The target is a DUF5615 domain-containing protein from Jiella.

Target sequence: MSPHAILDEPVPRDLIAALATFNCVVAPFPNEWKGLRNGDLLARVEAESISVLITCDRNMRFQHTIGTRPFALVVPPDQRLVRLLAICEQISQAIKSAAPGHVVLLNRTGQFDVLAP

Starting minibinder sequence: NNERDARIILELIERAIRQFEKALKRGNEEAIRIARTLIPILIRIIRAMRSGKKEELRELIEILKRMLKAFEEELEEEEEEEEEQ

A model of the two together, with the target as the first chain:
């Protein structure tokens, strides 16, 4: 059974415990995926039927077409743990509401804009 | 063992309460949101200790230590910046 949501490698794994307090289950970045470039990463997310990738890579949506993919990106503004903890509830809401092809951009206060295909 | 784990948990609770009190006194909304995220984790630690789930307990203790350190460092940096102004 593939996880619904997965963290990109640079996103701190401790965020998983914080998201769980909001009933939001997220898997850590798999060790066997280390070294995948973004194109191969997105292909693997798709191949594993994962619905959401949480990444702070702001360039990913400009370098790759997201709108035609069967999963969403949730993009927090900063990968530092303290900043993610400050908006953790809003990250959980973004994960739960994201639809295929969406890019959900969060700001520092947890407000988010949905960029639909 | 239980006594060592209990002492560590009490220390973590005391540290968390000091940071929560600082955030409330200063009206720091971001710090208050961080504190709200930490409280359920503290509750999970207490429940794991009461139920004897030692592996879960030790994992949560280490996670909380890292979260508190990041929180304490952020508040310390903010205090230094305010004093410089």
């Amino acid at each position: 059974m593939s996880p619904h949501a997965i963290l990109d490698e640079p996103v701190p794994r401790d965020l998983i415990a914080a998201l769980a307090t909001f009933n939001c289950v997220v898997a850590p970045f798999p060790n066997e995926w280390k070294g995948l470039r973004n194109g191969d990463l997105l292909a693997r997310v798709e191949a594993e039927s994962i619905s959401v990738l949480i990444t702070c890579d702001r360039n990913m949506r400009f370098q790759h077409t997201i709108g035609t993919r069967p999963f969403a990106l949730v993009v927090p503004p900063d990968q530092r743990l303290v900043r993610l903890l400050a908006i953790c509830e809003q990250i959980s809401q973004a994960i739960k509401s994201a639809a295929p092809g969406h890019v959900v951009l969060l700001n520092r206060t947890g407000q988010f804009d949905v960029l639909a295909p | 063992n239980n006594e060592r784990d209990a002492r560590i948990i009490l220390e973590l609770i005391e540290r968390a309460i000091r940071q929560f009190e600082k955030a409330l006194k200063r009206g720091n909304e971001e710090a208050i949101r961080i504190a709200r995220t930490l409280i359920p984790i503290l509750i999970r630690i207490i429940r794991a200790m009461r139920s004897g789930k030692k592996e879960e307990l030790r994992e949560l203790i280490e996670i909380l230590k890292r979260m508190l350190k990041a929180f304490e460092e952020e508040l310390e940096e903010e205090e230094e910046e305010e004093e410089e102004q």

All structures and changes in binding described here are computational predictions, and none has been measured.

If Met67→Ile is made in the binder, the starting design, our first reference, is predicted to remain much the better binder. Met67, in helix 3, lies against target Asp14 and Leu85, whereas isoleucine reaches only Leu85. Binder Ile63 also loses Asp14, and binder Glu30 loses target Ala86. The site probably suits the reach and flexibility of methionine better than a shorter, β-branched side chain.

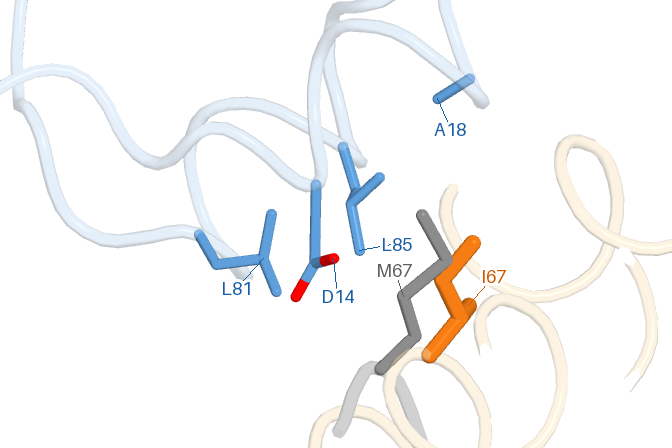
Met67→Ile beside target Asp14, Leu81 and Leu85, with the old side chain in gray, the new one in orange and target residues in blue. Only one of the repeated predictions is pictured each time, with dashes for its possible hydrogen bonds; only those that persist from model to model count as bonds in the text.

With Arg66→Gln, predicted association with the target deteriorates sharply. Arg66, in helix 3, rests against target Asp14 and forms a salt bridge with it. Glutamine cannot supply that charge pairing, but the mutant has no reliably modelled position on the target, so the cause of the loss is uncertain. The reference is kept.

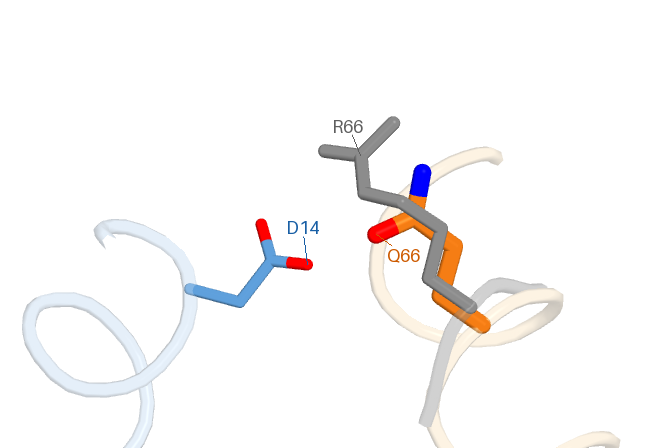
Arg66→Gln near target Asp14, with the mutant laid onto the earlier design's pose.

The mutant carrying Pro40→Asn is predicted to outperform the reference. Both residues touch target Thr21 from helix 2. Elsewhere, binder Arg44 gains a hydrogen bond to the backbone of target Ala17, while binder Arg33 loses its packing against target Ala86 and binder Thr37 its hydrogen bond to the target Leu85 backbone. Removing a proline, which interrupts helical hydrogen bonding, may let the helix settle more favorably. This mutant becomes the reference.

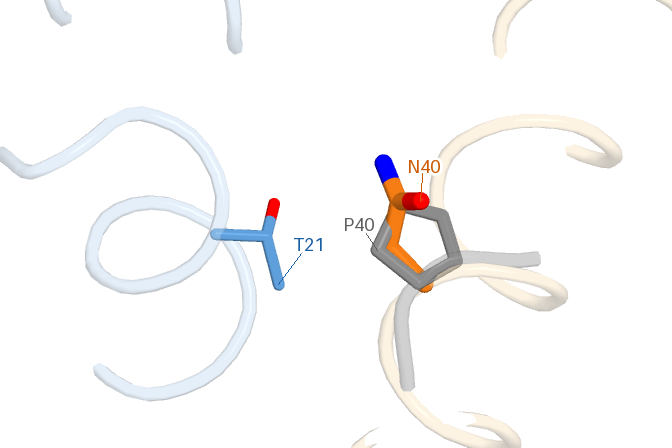
Pro40→Asn beside target Thr21.

If Thr37→Val is introduced, the mutant is expected to surpass the reference as a binder. Thr37, in helix 2, contacts target Ala18, and valine adds target Phe22. Binder Met67 also gains Ala18, although binder Arg66 loses its packing against target Asp14 and binder Glu74 its salt bridge to target Arg80. Exchanging a hydroxyl for a methyl group plausibly suits this nonpolar patch. The mutation is carried forward.

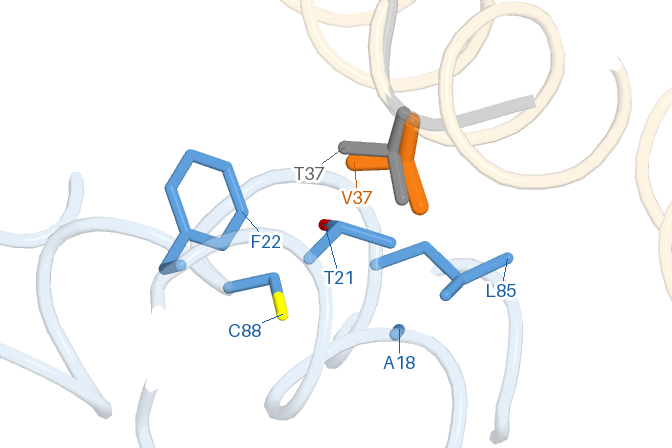
Thr37→Val among target Ala18, Phe22 and Leu85.

With Ile41→Met, predicted association holds. Both side chains lie against target Ala17 and Thr21 from helix 2, so the longer methionine finds no new partner. Ile41 is retained.

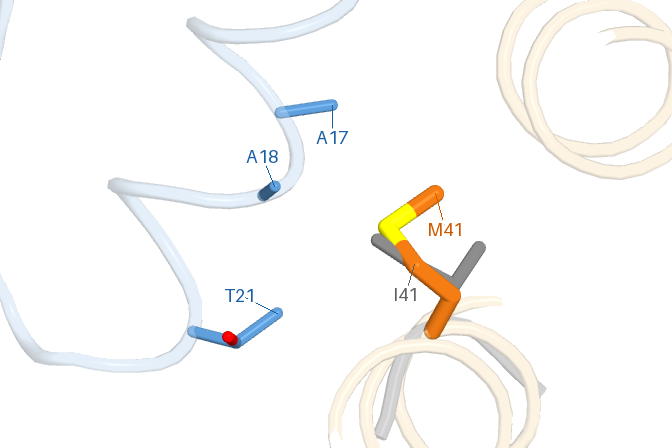
Ile41→Met beside target Ala17, Ala18 and Thr21.

The mutant carrying Glu30→Arg is predicted to bind less well than the reference. Glu30, in helix 2, forms salt bridges with target Arg83 and Arg108, while arginine only rests against target Ala86. Binder Arg66 regains its packing against target Asp14, and binder Ile41 loses target Thr21. Placing a positive charge near the target's arginines is the likely penalty, and the mutation is discarded.

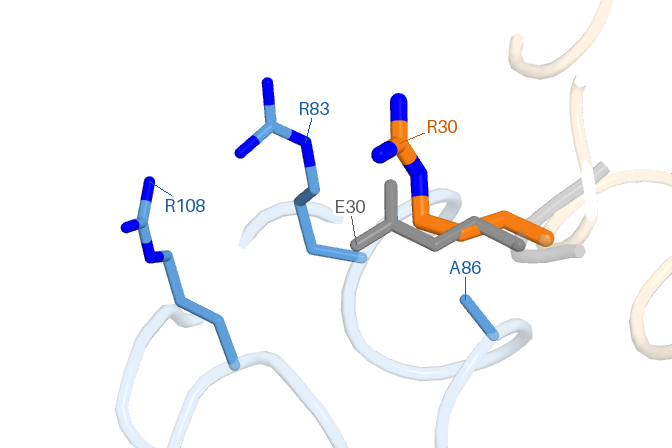
Glu30→Arg near target Arg83, Ala86 and Arg108.

If Ile9→Val, Ile34→Ala and Asn40→Arg are made together, the mutant is predicted to outperform the reference. Position 9, in helix 1, has no persistent target contact in either form. In helix 2, Ala34 keeps the contacts of isoleucine with target Leu85 and Ala86 and adds Val82, perhaps because a small side chain allows a closer approach. Arg40 keeps target Thr21, hydrogen bonds to its backbone and reaches target Phe22.

Binder Arg33 gains packing against target Ala86 and a hydrogen bond to the target Arg108 backbone, and binder Val37 trades Phe22 for Leu85. Binder Arg44 loses its bond to target Ala17, and binder Met67 loses target Ala18. The gain cannot be assigned to any one mutation, and all three enter the new reference.

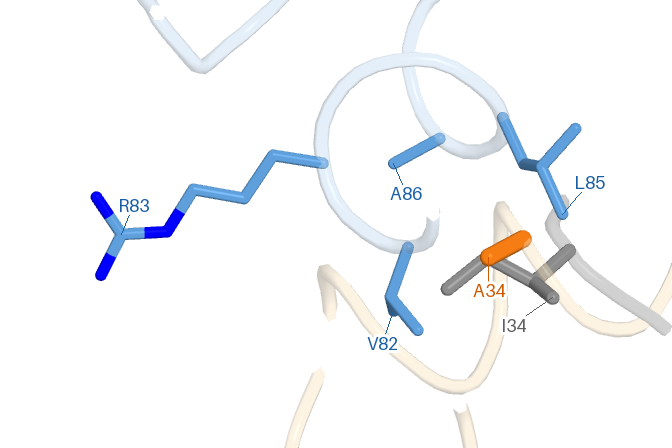
Ile34→Ala among target Val82, Leu85 and Ala86.

With Leu75→Val, modelled binding is essentially unchanged. Neither residue makes lasting contact with the target from this site in helix 3. Polar contacts shift elsewhere without net effect: among other changes, binder Glu74 and Glu77 lose their salt bridges to target Arg80, while binder Arg36 gains one to target Glu89. Leu75 stays.

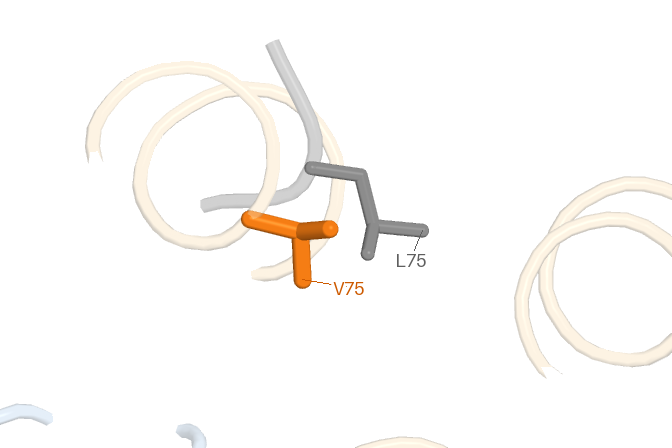
Leu75→Val, with no target residue close enough to be drawn.

The mutant carrying Glu30→Met is predicted to match the reference. Methionine gives up the salt bridges to target Arg83 and Arg108 but lies against target Val82, Arg83 and Ala86. The bridge from binder Arg36 to target Glu89 again appears as those to target Arg80 disappear. Nonpolar packing may compensate for the lost charge pairing, which suggests that position 30 need not be acidic. The reference keeps Glu30.

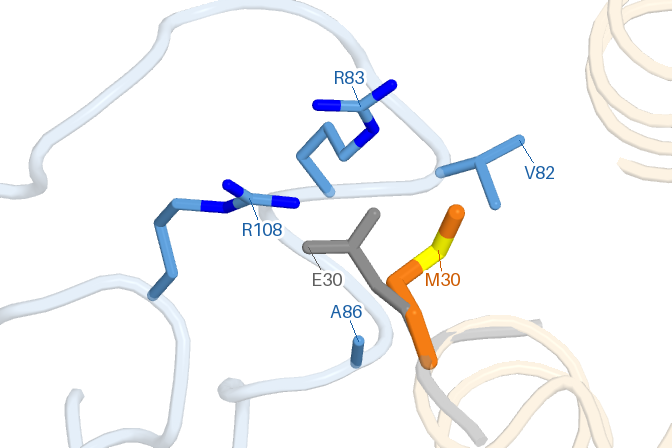
Glu30→Met among target Val82, Arg83, Ala86 and Arg108.

If Ile63→Lys, Met67→Glu and Glu74→Trp are combined, the reference is expected to be by far the better binder. In the reference, Ile63 contacts target Asp14 and Ala17, Met67 contacts Asp14 and Leu85, and Glu74 touches target Val82 and pairs with Arg80. The mutant cannot be placed on the target with confidence. Putting charges at nonpolar positions in helix 3 is a plausible cause, but the tryptophan may also contribute. The set is rejected.

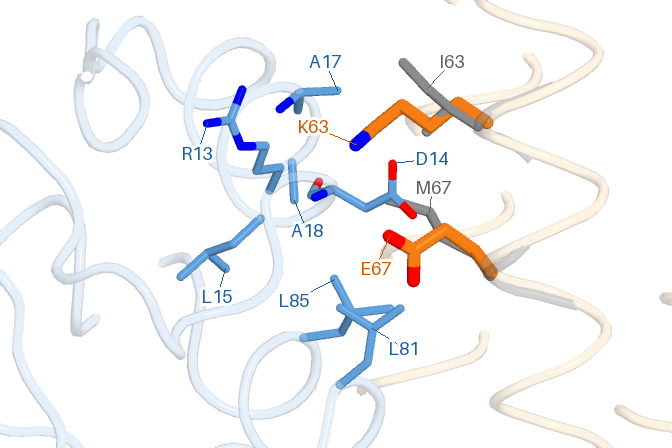
Met67→Glu and Ile63→Lys near target Asp14, Ala17 and Leu85, with the mutant laid onto the earlier design's pose.

With Arg33→Lys, Ile63→Met and Arg66→Leu, predicted association falls steeply. Lys33, in helix 2, still touches target Ala86 but lacks the hydrogen bonds of arginine to the backbone of target Ala86 and Arg108. Met63 keeps target Ala17 but loses Asp14, and Leu66 only grazes Asp14, with no salt bridge. Binder Ala70 also loses target Leu81. Reduced coverage of Asp14 may matter, although the individual effects cannot be separated. None of the mutations is kept.

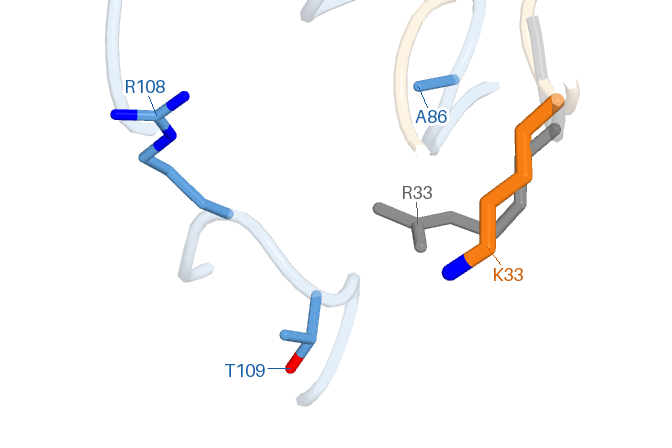
Arg33→Lys near target Ala86, Arg108 and Thr109.

The mutant carrying Ile8→Thr is predicted to bind about as well as the reference. This helix 1 position has no stable contact with the target before or after, consistent with the neutral result. A salt bridge between binder Arg36 and target Glu89 appears without evident benefit, and Ile8 is retained.

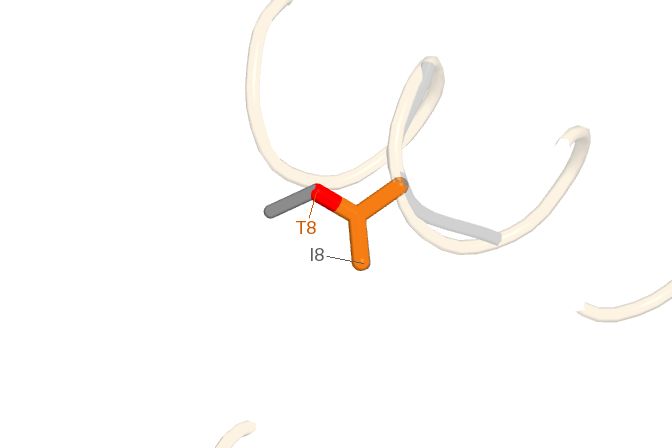
Ile8→Thr, with no target residue near enough to be drawn.

If Arg66→Met, Phe71→Asn and Glu77→Asp are introduced, all in helix 3, the mutant is predicted to fall far behind the reference. Met66 makes only glancing contact with target Asp14. Asn71 still touches target Val82 but offers a small polar group in place of an aromatic ring, and the shorter Asp77 loses the salt bridge to target Arg80. Binder Ala34 also loses target Val82 and Ala86. Weakening at several points along the helix could account for the result, and the reference stands.

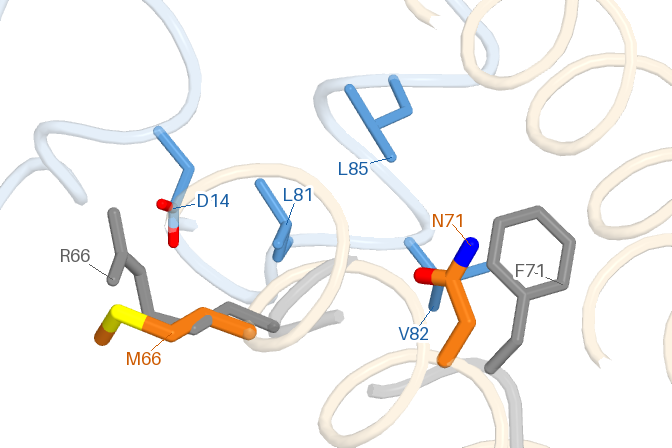
Phe71→Asn and Arg66→Met near target Asp14, Leu81, Val82 and Leu85.

With Ile41→Val, computed binding holds steady. The shorter valine loses target Ala17 and scarcely reaches Thr21, while binder Arg36 pairs with target Glu89. Together with the methionine result, this suggests that position 41 accepts nonpolar side chains of varying length. The mutation is not adopted.

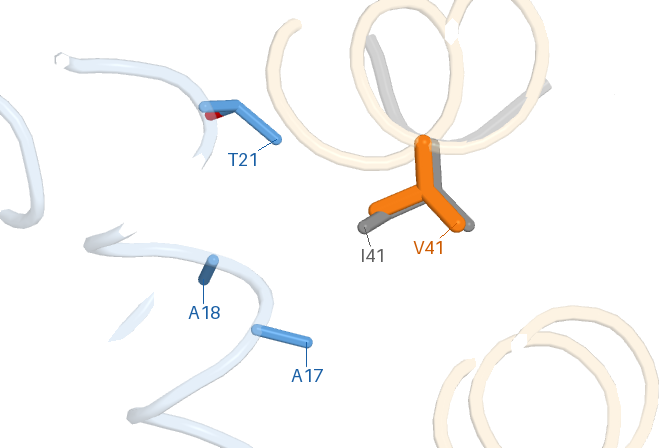
Ile41→Val beside target Ala17, Ala18 and Thr21.

The mutant carrying Arg33→Gln is predicted to equal the reference. Glutamine stays against target Ala86 but forms no hydrogen bond to the backbone of Ala86 or Arg108, and binder Ala34 loses target Val82. These hydrogen bonds thus appear dispensable, so their loss alone is unlikely to explain the earlier result with Lys33. Arg33 remains in the reference.

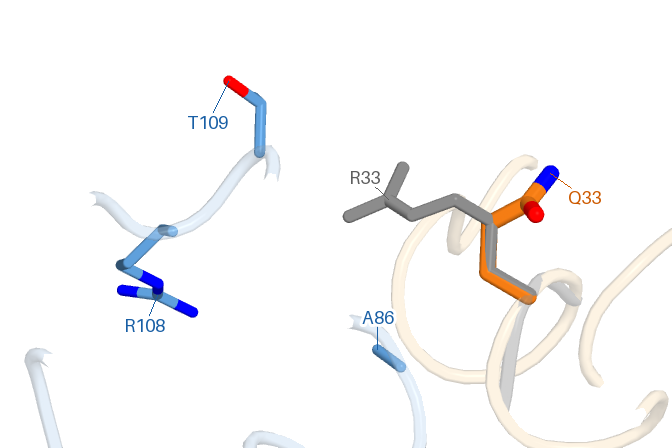
Arg33→Gln near target Ala86, Arg108 and Thr109.

If Arg66→Glu is made, the mutant is expected to match the reference. Glutamate stays against target Asp14, although it replaces a salt bridge with neighboring like charges. Binder Glu74 exchanges its salt bridge to target Arg80 for packing against that residue and hydrogen bonds to the backbone of target Leu81 and Val82, which may compensate. A positive charge at position 66 is therefore not essential in the predictions, and the contacts do not explain why glutamate is tolerated when glutamine is not. Arg66 is kept.

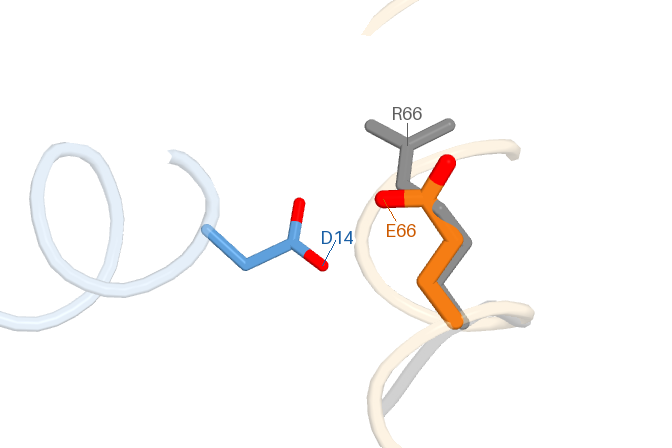
Arg66→Glu beside target Asp14.

With Arg44→Trp, predicted association stays about the same. Arg44, in helix 2, only brushes target Ala20 and Thr21, whereas tryptophan lies against both and against Ala17. The added contact brings no evident gain, perhaps because the site is at the rim of the interface. The reference is unchanged.

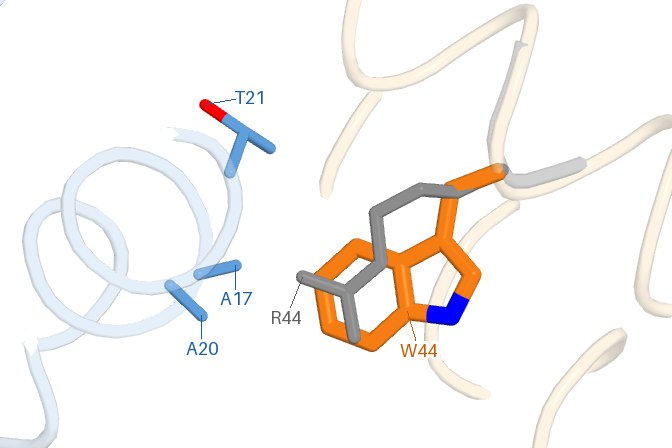
Arg44→Trp beside target Ala17, Ala20 and Thr21.

The mutant carrying Val37→Ile, Arg40→Ala and Phe71→Leu is predicted to be on a par with the reference. Ile37 adds target Phe22 to the contacts with Ala18 and Leu85. Ala40 still touches target Thr21 but loses both the backbone hydrogen bond and Phe22, and Leu71 hardly reaches target Val82. Binder Ala34 also loses Val82 and Leu85. Gains and losses may cancel, with isoleucine taking over Phe22 from arginine. The set is not carried forward.

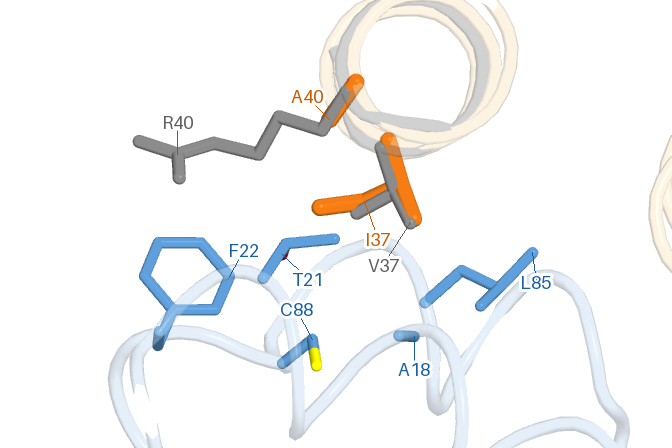
Val37→Ile and Arg40→Ala near target Ala18, Thr21, Phe22 and Leu85.

If Ala34→Asn is introduced, the reference is predicted to remain the better binder. Asparagine keeps target Leu85 and Ala86 and hydrogen bonds to the backbone of Val82 and Ala86, but it loses the packing against Val82. Binder Met67 also loses target Asp14. The new bonds may not repay the cost of burying a polar amide in this nonpolar patch, and Ala34 is retained.

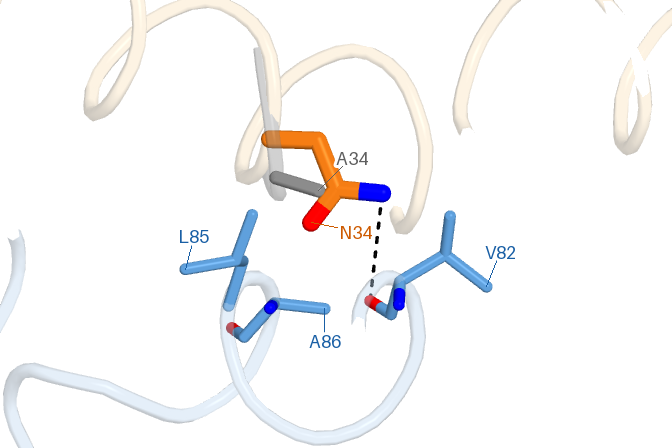
Ala34→Asn among target Val82, Leu85 and Ala86.

The best design overall is the last reference, which differs from the start by Ile9→Val, Ile34→Ala, Thr37→Val and Pro40→Arg. Its interface is modelled with confidence, and it is predicted to bind far better than the starting design.

Final sequence: NNERDARIVLELIERAIRQFEKALKRGNEEAIRAARVLIRILIRIIRAMRSGKKEELRELIEILKRMLKAFEEELEEEEEEEEEQ

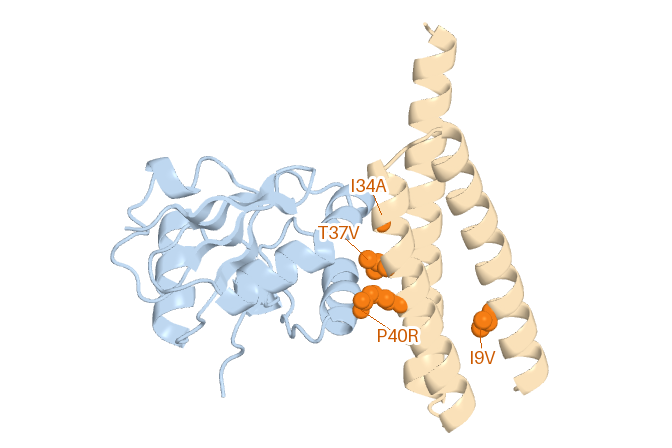
The final complex, with the target in pale blue, the binder in pale orange and side chains that differ from the start as orange spheres.

The predictions favor a binder whose helices 2 and 3 cover the largely nonpolar surface formed by target Ala17, Ala18, Thr21, Phe22, Leu81, Val82, Leu85 and Ala86. On binder helix 2, they favor a small nonpolar residue at position 34, alanine rather than asparagine, and valine over threonine at 37, where isoleucine is tolerated in combination. Position 40 does better without proline, and arginine there reaches Thr21 and Phe22 in the best design. Position 30, facing target Arg83 and Arg108, accepts glutamate or methionine, while arginine is best avoided. Binder positions 33, 41 and 44 are more permissive, and extra bulk at 41 or 44 brings no predicted gain.

Binder helix 3 appears less forgiving. The predictions favor methionine over isoleucine at 67, spanning target Asp14 and Leu85, and arginine or, unexpectedly, glutamate at 66, but not glutamine. Ile63 beside target Asp14 and Ala17, Phe71 against Val82, and Glu74 and Glu77 facing Arg80 complete the interface, although these were changed only in combinations and the Arg80 salt bridges can be lost without a predicted penalty. Every mutant that alters position 63 or 67 is predicted to bind far less well, so these nonpolar side chains are best preserved.